Reading a nanobody interface one trial at a time

The starting design is a 120-residue nanobody (VHH) modelled against a GNAT family N-acetyltransferase, or possibly one domain of it. All structures here are computed, and the outcomes are likewise predictions, with no affinity measurements behind them.

Target sequence: MATNGAWRIRRAEPDEAGELEELQNRSSTHWGYPPGYFDWAGDARAIPAAYVRNNPVFVLEEAGKSLGFYAFTEEDGDLLLDKLFVDADEIGKGYGKLLWQHAIQTARELGRSEFIVGSDPNAAPFYAAMGAVEYATKPTAEPSWTLHMFRYTLSS

Starting nanobody: QVQLVETGGGLVQAGGSLRLSCAASGNISSIRRMGWFRQAPGKQRELVAAINDDGSAVYADSVKGRFTISRDNTKGSVYLQMNSLKPEDTAVYYCAARTGKTYPLSDEYWGRGTQVTVSS

Computed backbone of the complex, before any changes:
């Protein structure tokens, strides 16, 4: 359990899935995703209780208020940092780095040597600054926006 | 690898109807979701409608009640029935498909588009 002043990062509970989905939606609007993209992406935005129950999902909180969260999923042997969001009102306060550092420790505790993250263009500088390495880009619904694929390799 | 080809665009008077078709070829069994996007000159490309392999569909608010998306999973085809067309519907319409992997790992495929022009 990480404690530093008034904030902490803890495992999410399934019954807060709706709150996390709303936080994601507020944060995603702040980052300028193209119109209709999440409707097109379908389940990529959905955070049902089962998602929180079955995956490593962690919340950064202060005084009972959720400030951000991240989530890992696994598909075809790849560990994916599927979500990393800071609430729109809390962006720019260093919480993203705190979530990232906690995610690295979670990946280590899961026995993993690397994980992958897909990034919009606005967040790509963040992942590069955190030491992830871009290995591909993918097209999206918006021709002027590409999805940047990063890999983070854990140090031994 | 999936290729998408749109047909059915054209010129139509306001209030009229058009039916767009999109045929997928290649590894069509991998496709979970298909849809239609549109782009008017000087505008961003925007989602019009999408449909999953189980038939569930979503629509942009601007087209609800006027447009209907449908698909034929065995042919790998998706259709857009456009009724009560307005000049604001004028755009290039693009067919799109996604595989069943979780975003962002899914592959996406895009057609070259078909022009729809609605005259007043």
């Amino acid at each position: 359990m990480a404690t530093n002043g008034a904030w902490r990062i803890r495992r999410a509970e399934p019954d807060e899935a709706g709150e996390l989905e709303e936080l994601q939606n507020r944060s995603s609007t702040h980052w300028g995703y193209p119109p209709g993209y999440f409707d097109w992406a379908g389940d990529a935005r959905a955070i049902p209780a089962a998602y929180v129950r079955n995956n490593p999902v962690f919340v950064l909180e202060e005084a009972g208020k959720s400030l951000g969260f991240y989530a890992f999923t696994e598909e075809d042997g790849d560990l994916l940092l599927d979500k990393l969001f800071v609430d729109a009102d809390e962006i720019g306060k260093g919480y993203g780095k705190l979530l990232w550092q906690h995610a690295i420790q979670t990946a280590r505790e899961l026995g993993r040597s690397e994980f992958i993250v897909g990034s919009d263009p606005n967040a790509a500088p963040f992942y590069a600054a955190m030491g992830a390495v871009e290995y591909a880009t993918k097209p999206t619904a918006e021709p002027s926006w590409t999805l940047h694929m990063f890999r983070y390799t854990l140090s031994s | 690898q999936v290729q998408l080809v749109e047909t059915g665009g054209g010129l139509v008077q306001a209030g009229g109807s058009l039916r767009l078709s999109c045929a997928a070829s290649g590894n069509i069994s991998s496709i979970r979701r298909m849809g239609w996007f549109r782009q008017a000159p000087g505008k961003q490309r925007e989602l019009v409608a999408a449909i999953n392999d189980d038939g569930s569909a979503v629509y942009a608010d601007s087209v609800k009640g006027r447009f209907t998306i449908s698909r034929d999973n065995t042919k790998g085809s998706v259709y857009l029935q456009m009724n009560s067309l307005k000049p604001e519907d004028t755009a290039v319409y693009y067919c799109a498909a996604r595989t069943g992997k979780t975003y962002p790992l899914s592959d996406e495929y895009w057609g070259r588009g078909t022009q729809v022009t609605v005259s007043s």

Numbering runs sequentially along each chain and follows no antibody scheme. The nanobody uses its framework as well as its CDR loops. Its R33, F37, L47, A50, A96 and R98 gather around the target's helical W40, to which binder E108 forms a hydrogen bond. CDR3 residues 101 to 105 reach the target's strands, including E75, L80 and K138, while framework Q44, R45 and W110 meet the target loop from A141 to P143. Each trial modifies the running best, initially this design, and is compared with it.

The first trial is D107→E in CDR3, and predicted binding is essentially unchanged. The aspartate only grazes target K138, and so does the glutamate. Adding a methylene while keeping the charge creates no new interaction, and D107 stays.

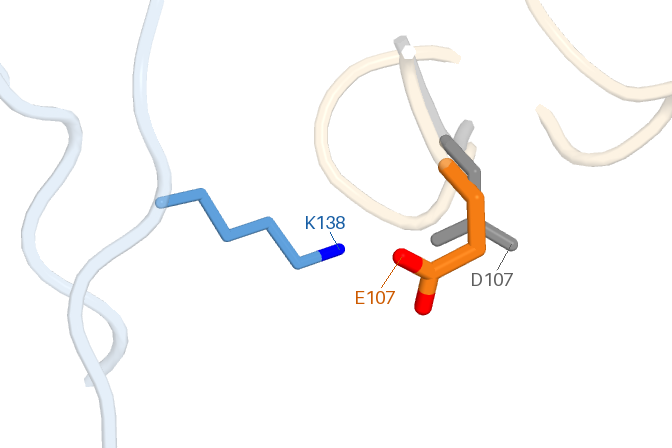
D107→E beside target K138, with the old side chain in gray, the new one in orange and target residues in blue. These views use one predicted model apiece and draw its polar contacts as dashes; the description keeps to bonds found in a majority of the models.

Next comes L105→I, also in CDR3, which ranks about level with the running best. Both isomers lie against target E75 and form a backbone hydrogen bond to target K138. Isoleucine also reaches target L80, and binder D107 gains a salt bridge with K138, but binder K101 and Y103 lose contact with target E75 and Y37, respectively. The gains and losses may cancel, and leucine is retained.

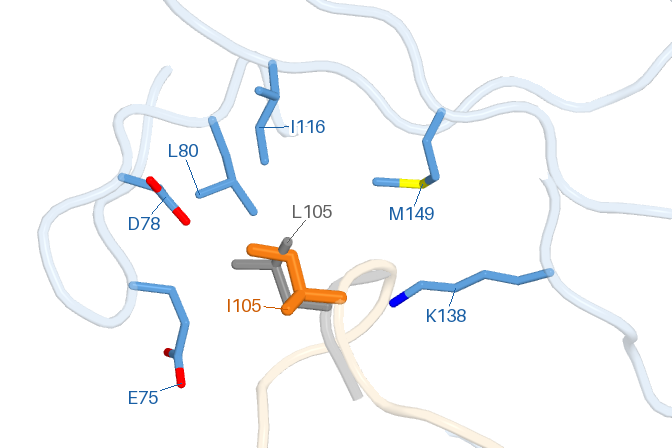
L105→I among target E75, D78, L80, I116, K138 and M149.

With R98→I in CDR3, predicted binding is improved. Arginine rests against target W40, whereas isoleucine touches both W40 and A41. A compact hydrocarbon plausibly suits this nonpolar patch of helix better than a long, charged side chain. Elsewhere, binder E46 meets target P35 and the D107 salt bridge to K138 forms, although binder E108 loses its hydrogen bond to W40 and binder P104 leaves target L147. This variant becomes the running best.

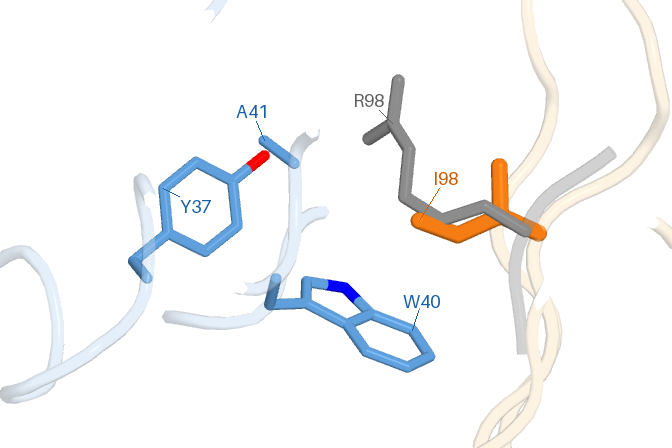
R98→I next to target Y37, W40 and A41.

The double replacement Y103→G/S106→G is predicted to destabilize the complex greatly. In the running best, Y103 lies against target A44 and the backbone of S106 forms a hydrogen bond to target K138. The variant cannot be placed reliably, so its contacts are unknown. Two glycines remove an aromatic ring and probably loosen CDR3, but their effects cannot be separated. Both are discarded.

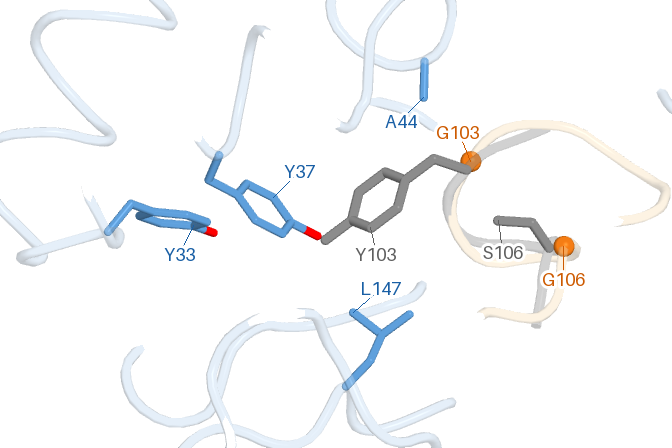
Y103→G/S106→G, with target Y33, Y37, A44 and L147.

S106→D, made alone, is disfavored by the calculation. The aspartate keeps the backbone hydrogen bond to target K138 and adds a salt bridge with it. However, binder L105 loses its own backbone bond to that lysine, and binder D107 loses its salt bridge. The new carboxylate seems to compete with its neighbors for one partner, so a new ion pair need not be a net gain. Serine stays.

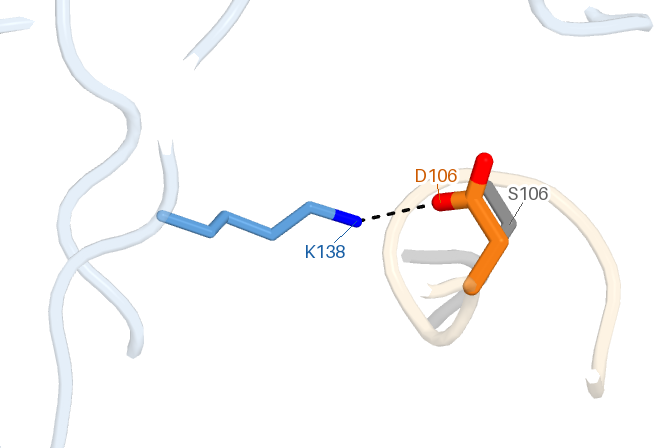
S106→D near target K138.

The next trial combines K101→T/P104→S in CDR3 and ranks far lower. Beforehand, K101 touches target E75 and forms a salt bridge with target D78, while P104 sits against target L80 and G118 with its backbone bonded to K138. No trustworthy pose emerges for the variant. Losing the positive charge, the proline's rigid nonpolar ring, or both could be responsible, and neither replacement is kept.

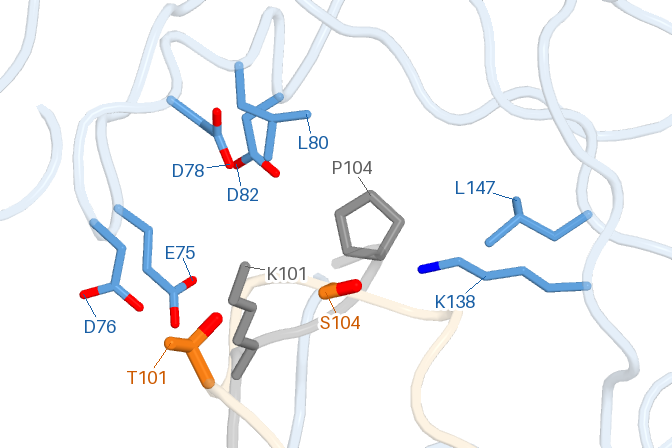
K101→T/P104→S laid onto the earlier design's pose, with target E75, D76, D78, L80, D82, K138 and L147.

G35→E/T102→H, which alters CDR1 and CDR3 together, is expected to be a much weaker binder. G35 lies at the margin of target W40, and T102 forms hydrogen bonds to target E75 through both backbone and side chain. The variant's position is too uncertain to read. Glutamate may crowd the tryptophan, and histidine may fail to mimic the threonine hydroxyl, but this trial isolates neither effect. The pair is dropped.

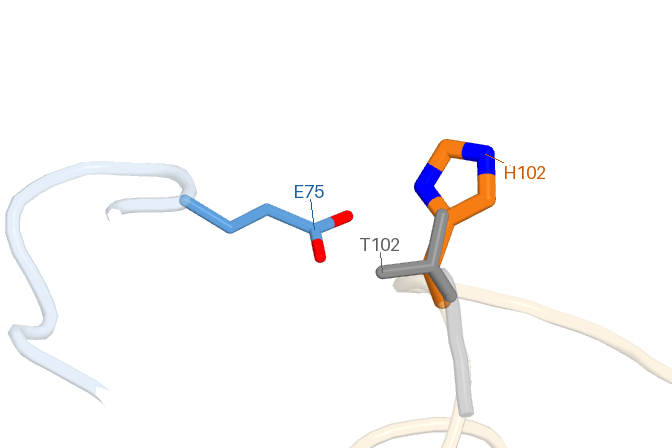
T102→H beside target E75.

For L105→T/E108→D, both in CDR3, predicted binding is sharply reduced. In the running best, L105 offers a backbone hydrogen bond to target K138, and E108 both touches target Y37 and forms a hydrogen bond with it. Again there is no dependable model of the new interface. A shorter acid might fall short of its partner, and a polar, branched threonine might disturb the loop. The running best stands.

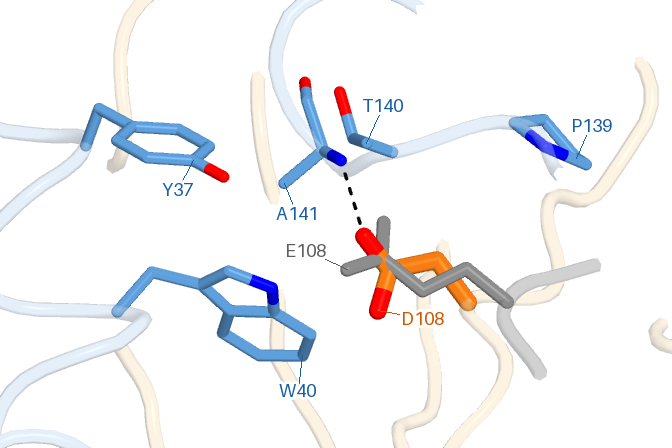
E108→D among target Y37, W40, P139, T140 and A141.

The single replacement E108→Y ranks lower than the running best. The tyrosine gives up the hydrogen bond to target Y37 and lies instead against target W40, P139, T140 and A141. Binder R45 gains contact with target P143, but binder Q44, E46 and L47 all lose their interactions with target P35, including a bond between backbones. The ring appears to win local contact at the cost of shifting the framework. Glutamate is retained.

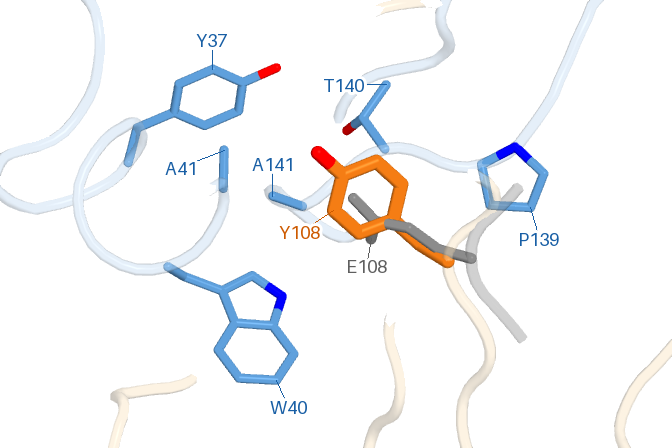
E108→Y with target Y37, W40, A41 and P139 to A141.

A50→L in CDR2 is predicted to stabilize the complex. Alanine reaches only target W40, while leucine spans D39 and W40, probably filling space that a methyl group leaves open. Binder E108 recovers its hydrogen bond to W40, and binder Y103 moves from target A44 to A41 and D43. The new running best carries both I98 and L50.

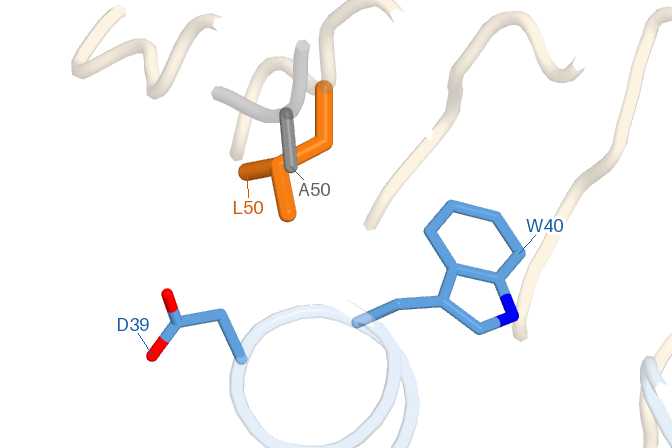
A50→L against target D39 and W40.

With L50→P/D107→N, predicted binding is reduced. Proline still touches target W40 but no longer reaches D39, and the neutral asparagine merely brushes target K138, where aspartate forms a salt bridge. A new hydrogen bond from binder R33 to the backbone of target D39 apparently does not compensate. Either replacement could account for the decline, and both are set aside.

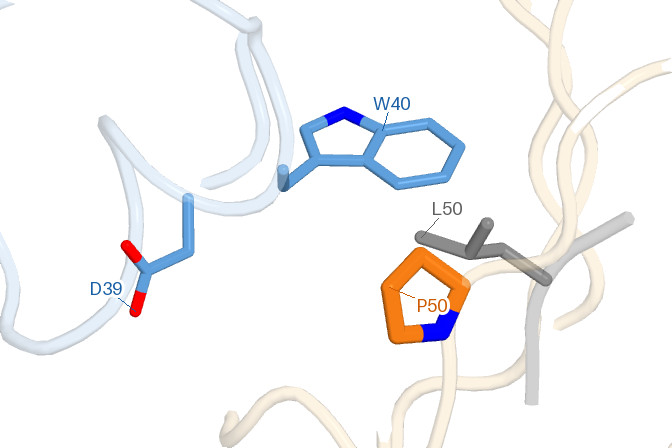
L50→P beside target D39 and W40.

The calculation disfavors K101→Y. Lysine lies along target E75 and D76 and pairs its charge with D78. Tyrosine touches only D76, forming a hydrogen bond with it. Elsewhere, binder R45 and Y103 gain hydrogen bonds to target A141 and Y33, respectively, while binder E108 loses its bond to W40. A neutral ring is probably a poorer match than a cation for three clustered acids, and lysine remains.

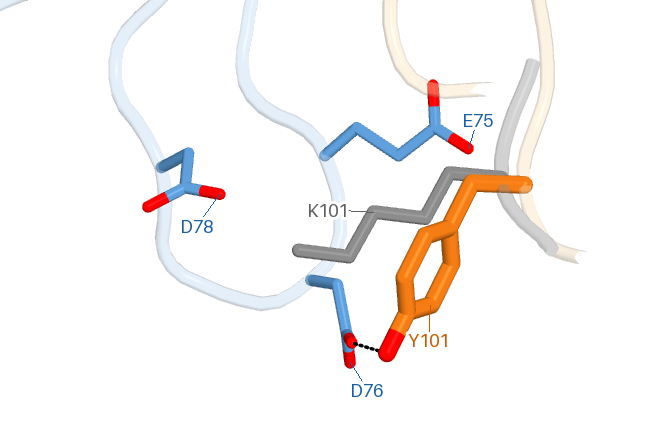
K101→Y facing target E75, D76 and D78.

I98→M leaves predicted binding about the same. Methionine covers target W40 and A41 just as isoleucine does, with small losses elsewhere, between binder K101 and target E75 and between binder Y103 and target D43. Together with the earlier arginine, this suggests that nonpolar character matters more here than exact shape. Isoleucine is carried forward.

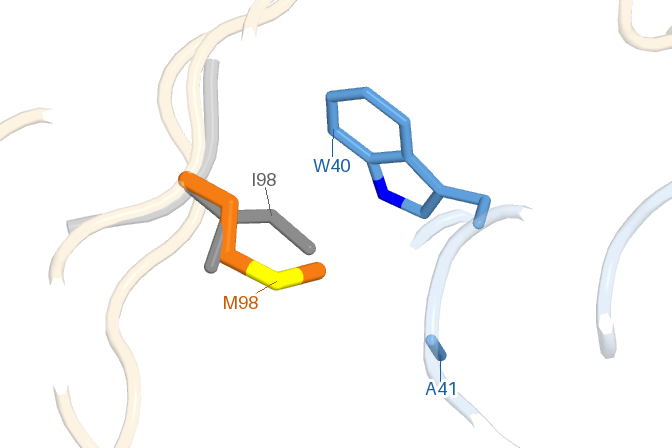
I98→M next to target W40 and A41.

G35→R in CDR1 is strongly disfavored by the calculation. The glycine makes only slight contact with target W40, and the arginine variant has no reliable placement. Since the earlier variant containing glutamate here also ranks far lower, a reasonable inference is that there is no room for a long side chain of either charge. A residue with little contact can still matter by leaving space, and glycine stays.

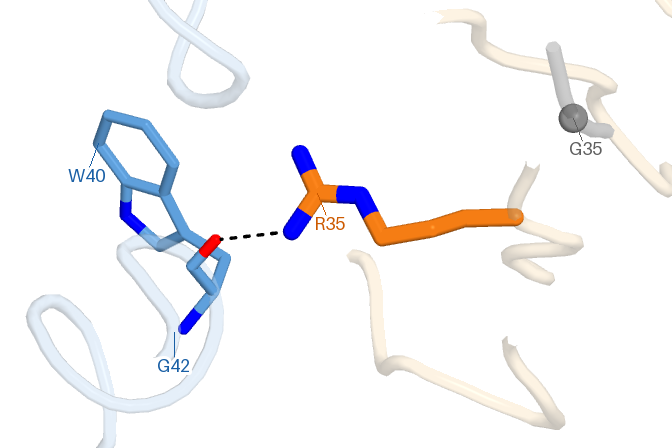
G35→R near target W40 and G42.

V58→I/K101→R, in CDR2 and CDR3, is expected to be a stronger binder. Isoleucine, like valine, only skims target D39. Arginine reproduces the lysine's contacts with target E75 and D76 and its salt bridge with D78. Its broader charged group may suit the acidic cluster, but the unchanged contacts do not explain the gain, and neither replacement can be credited alone. Both are kept.

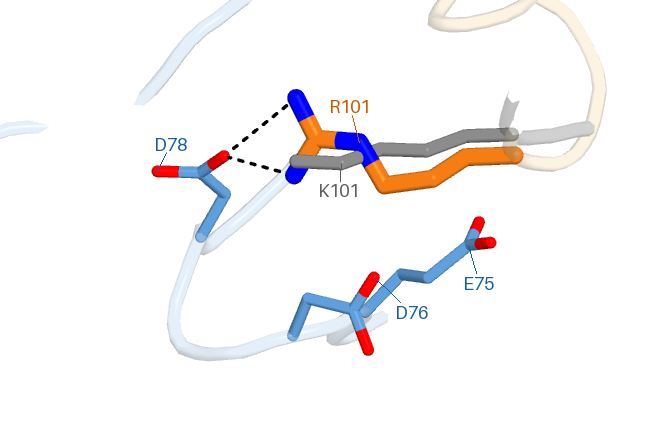
K101→R facing target E75, D76 and D78.

The best design overall therefore carries A50→L/V58→I/R98→I/K101→R. It ranks far higher than the start, although confidence in its predicted interface is only moderate.

Final nanobody: QVQLVETGGGLVQAGGSLRLSCAASGNISSIRRMGWFRQAPGKQRELVALINDDGSAIYADSVKGRFTISRDNTKGSVYLQMNSLKPEDTAVYYCAAITGRTYPLSDEYWGRGTQVTVSS

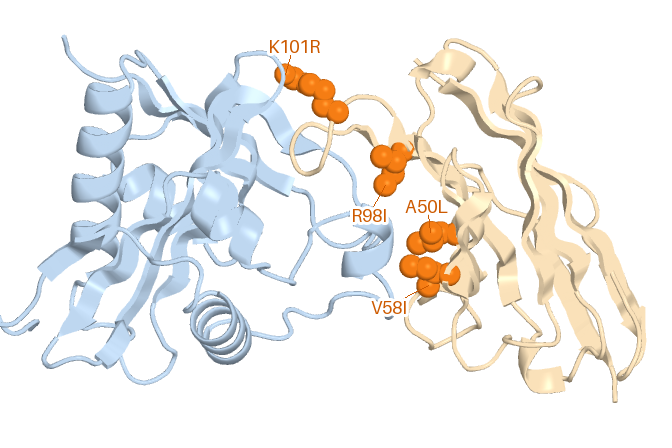
The whole final complex, with the target in pale blue, the binder in pale orange and the side chains that differ from the start as orange spheres.

For this target, the predictions favor nonpolar cover around W40: leucine at binder position 50 and isoleucine or methionine at 98, alongside F37 and A96, with glycine leaving room at 35. They favor a long, positive side chain at binder 101 for the target's E75, D76 and D78. The best model also keeps binder T102 bonded to target E75, Y103 against target A41 to D43 and L147, and P104 against target L80, G118 and M149, though these three are changed only in pairs with other positions.

Target K138 is held by the backbone of binder residues 104 to 106 and an acid at 107. Binder E108 bonds to target W40, and the framework from Q44 to L47 rests on the target loops around P35 and P143. The calculations argue against long charged residues at binder 35, tyrosine at 101 or 108, and an extra acid at 106. They also suggest caution with paired replacements that strip side chains or rigidity from CDR3.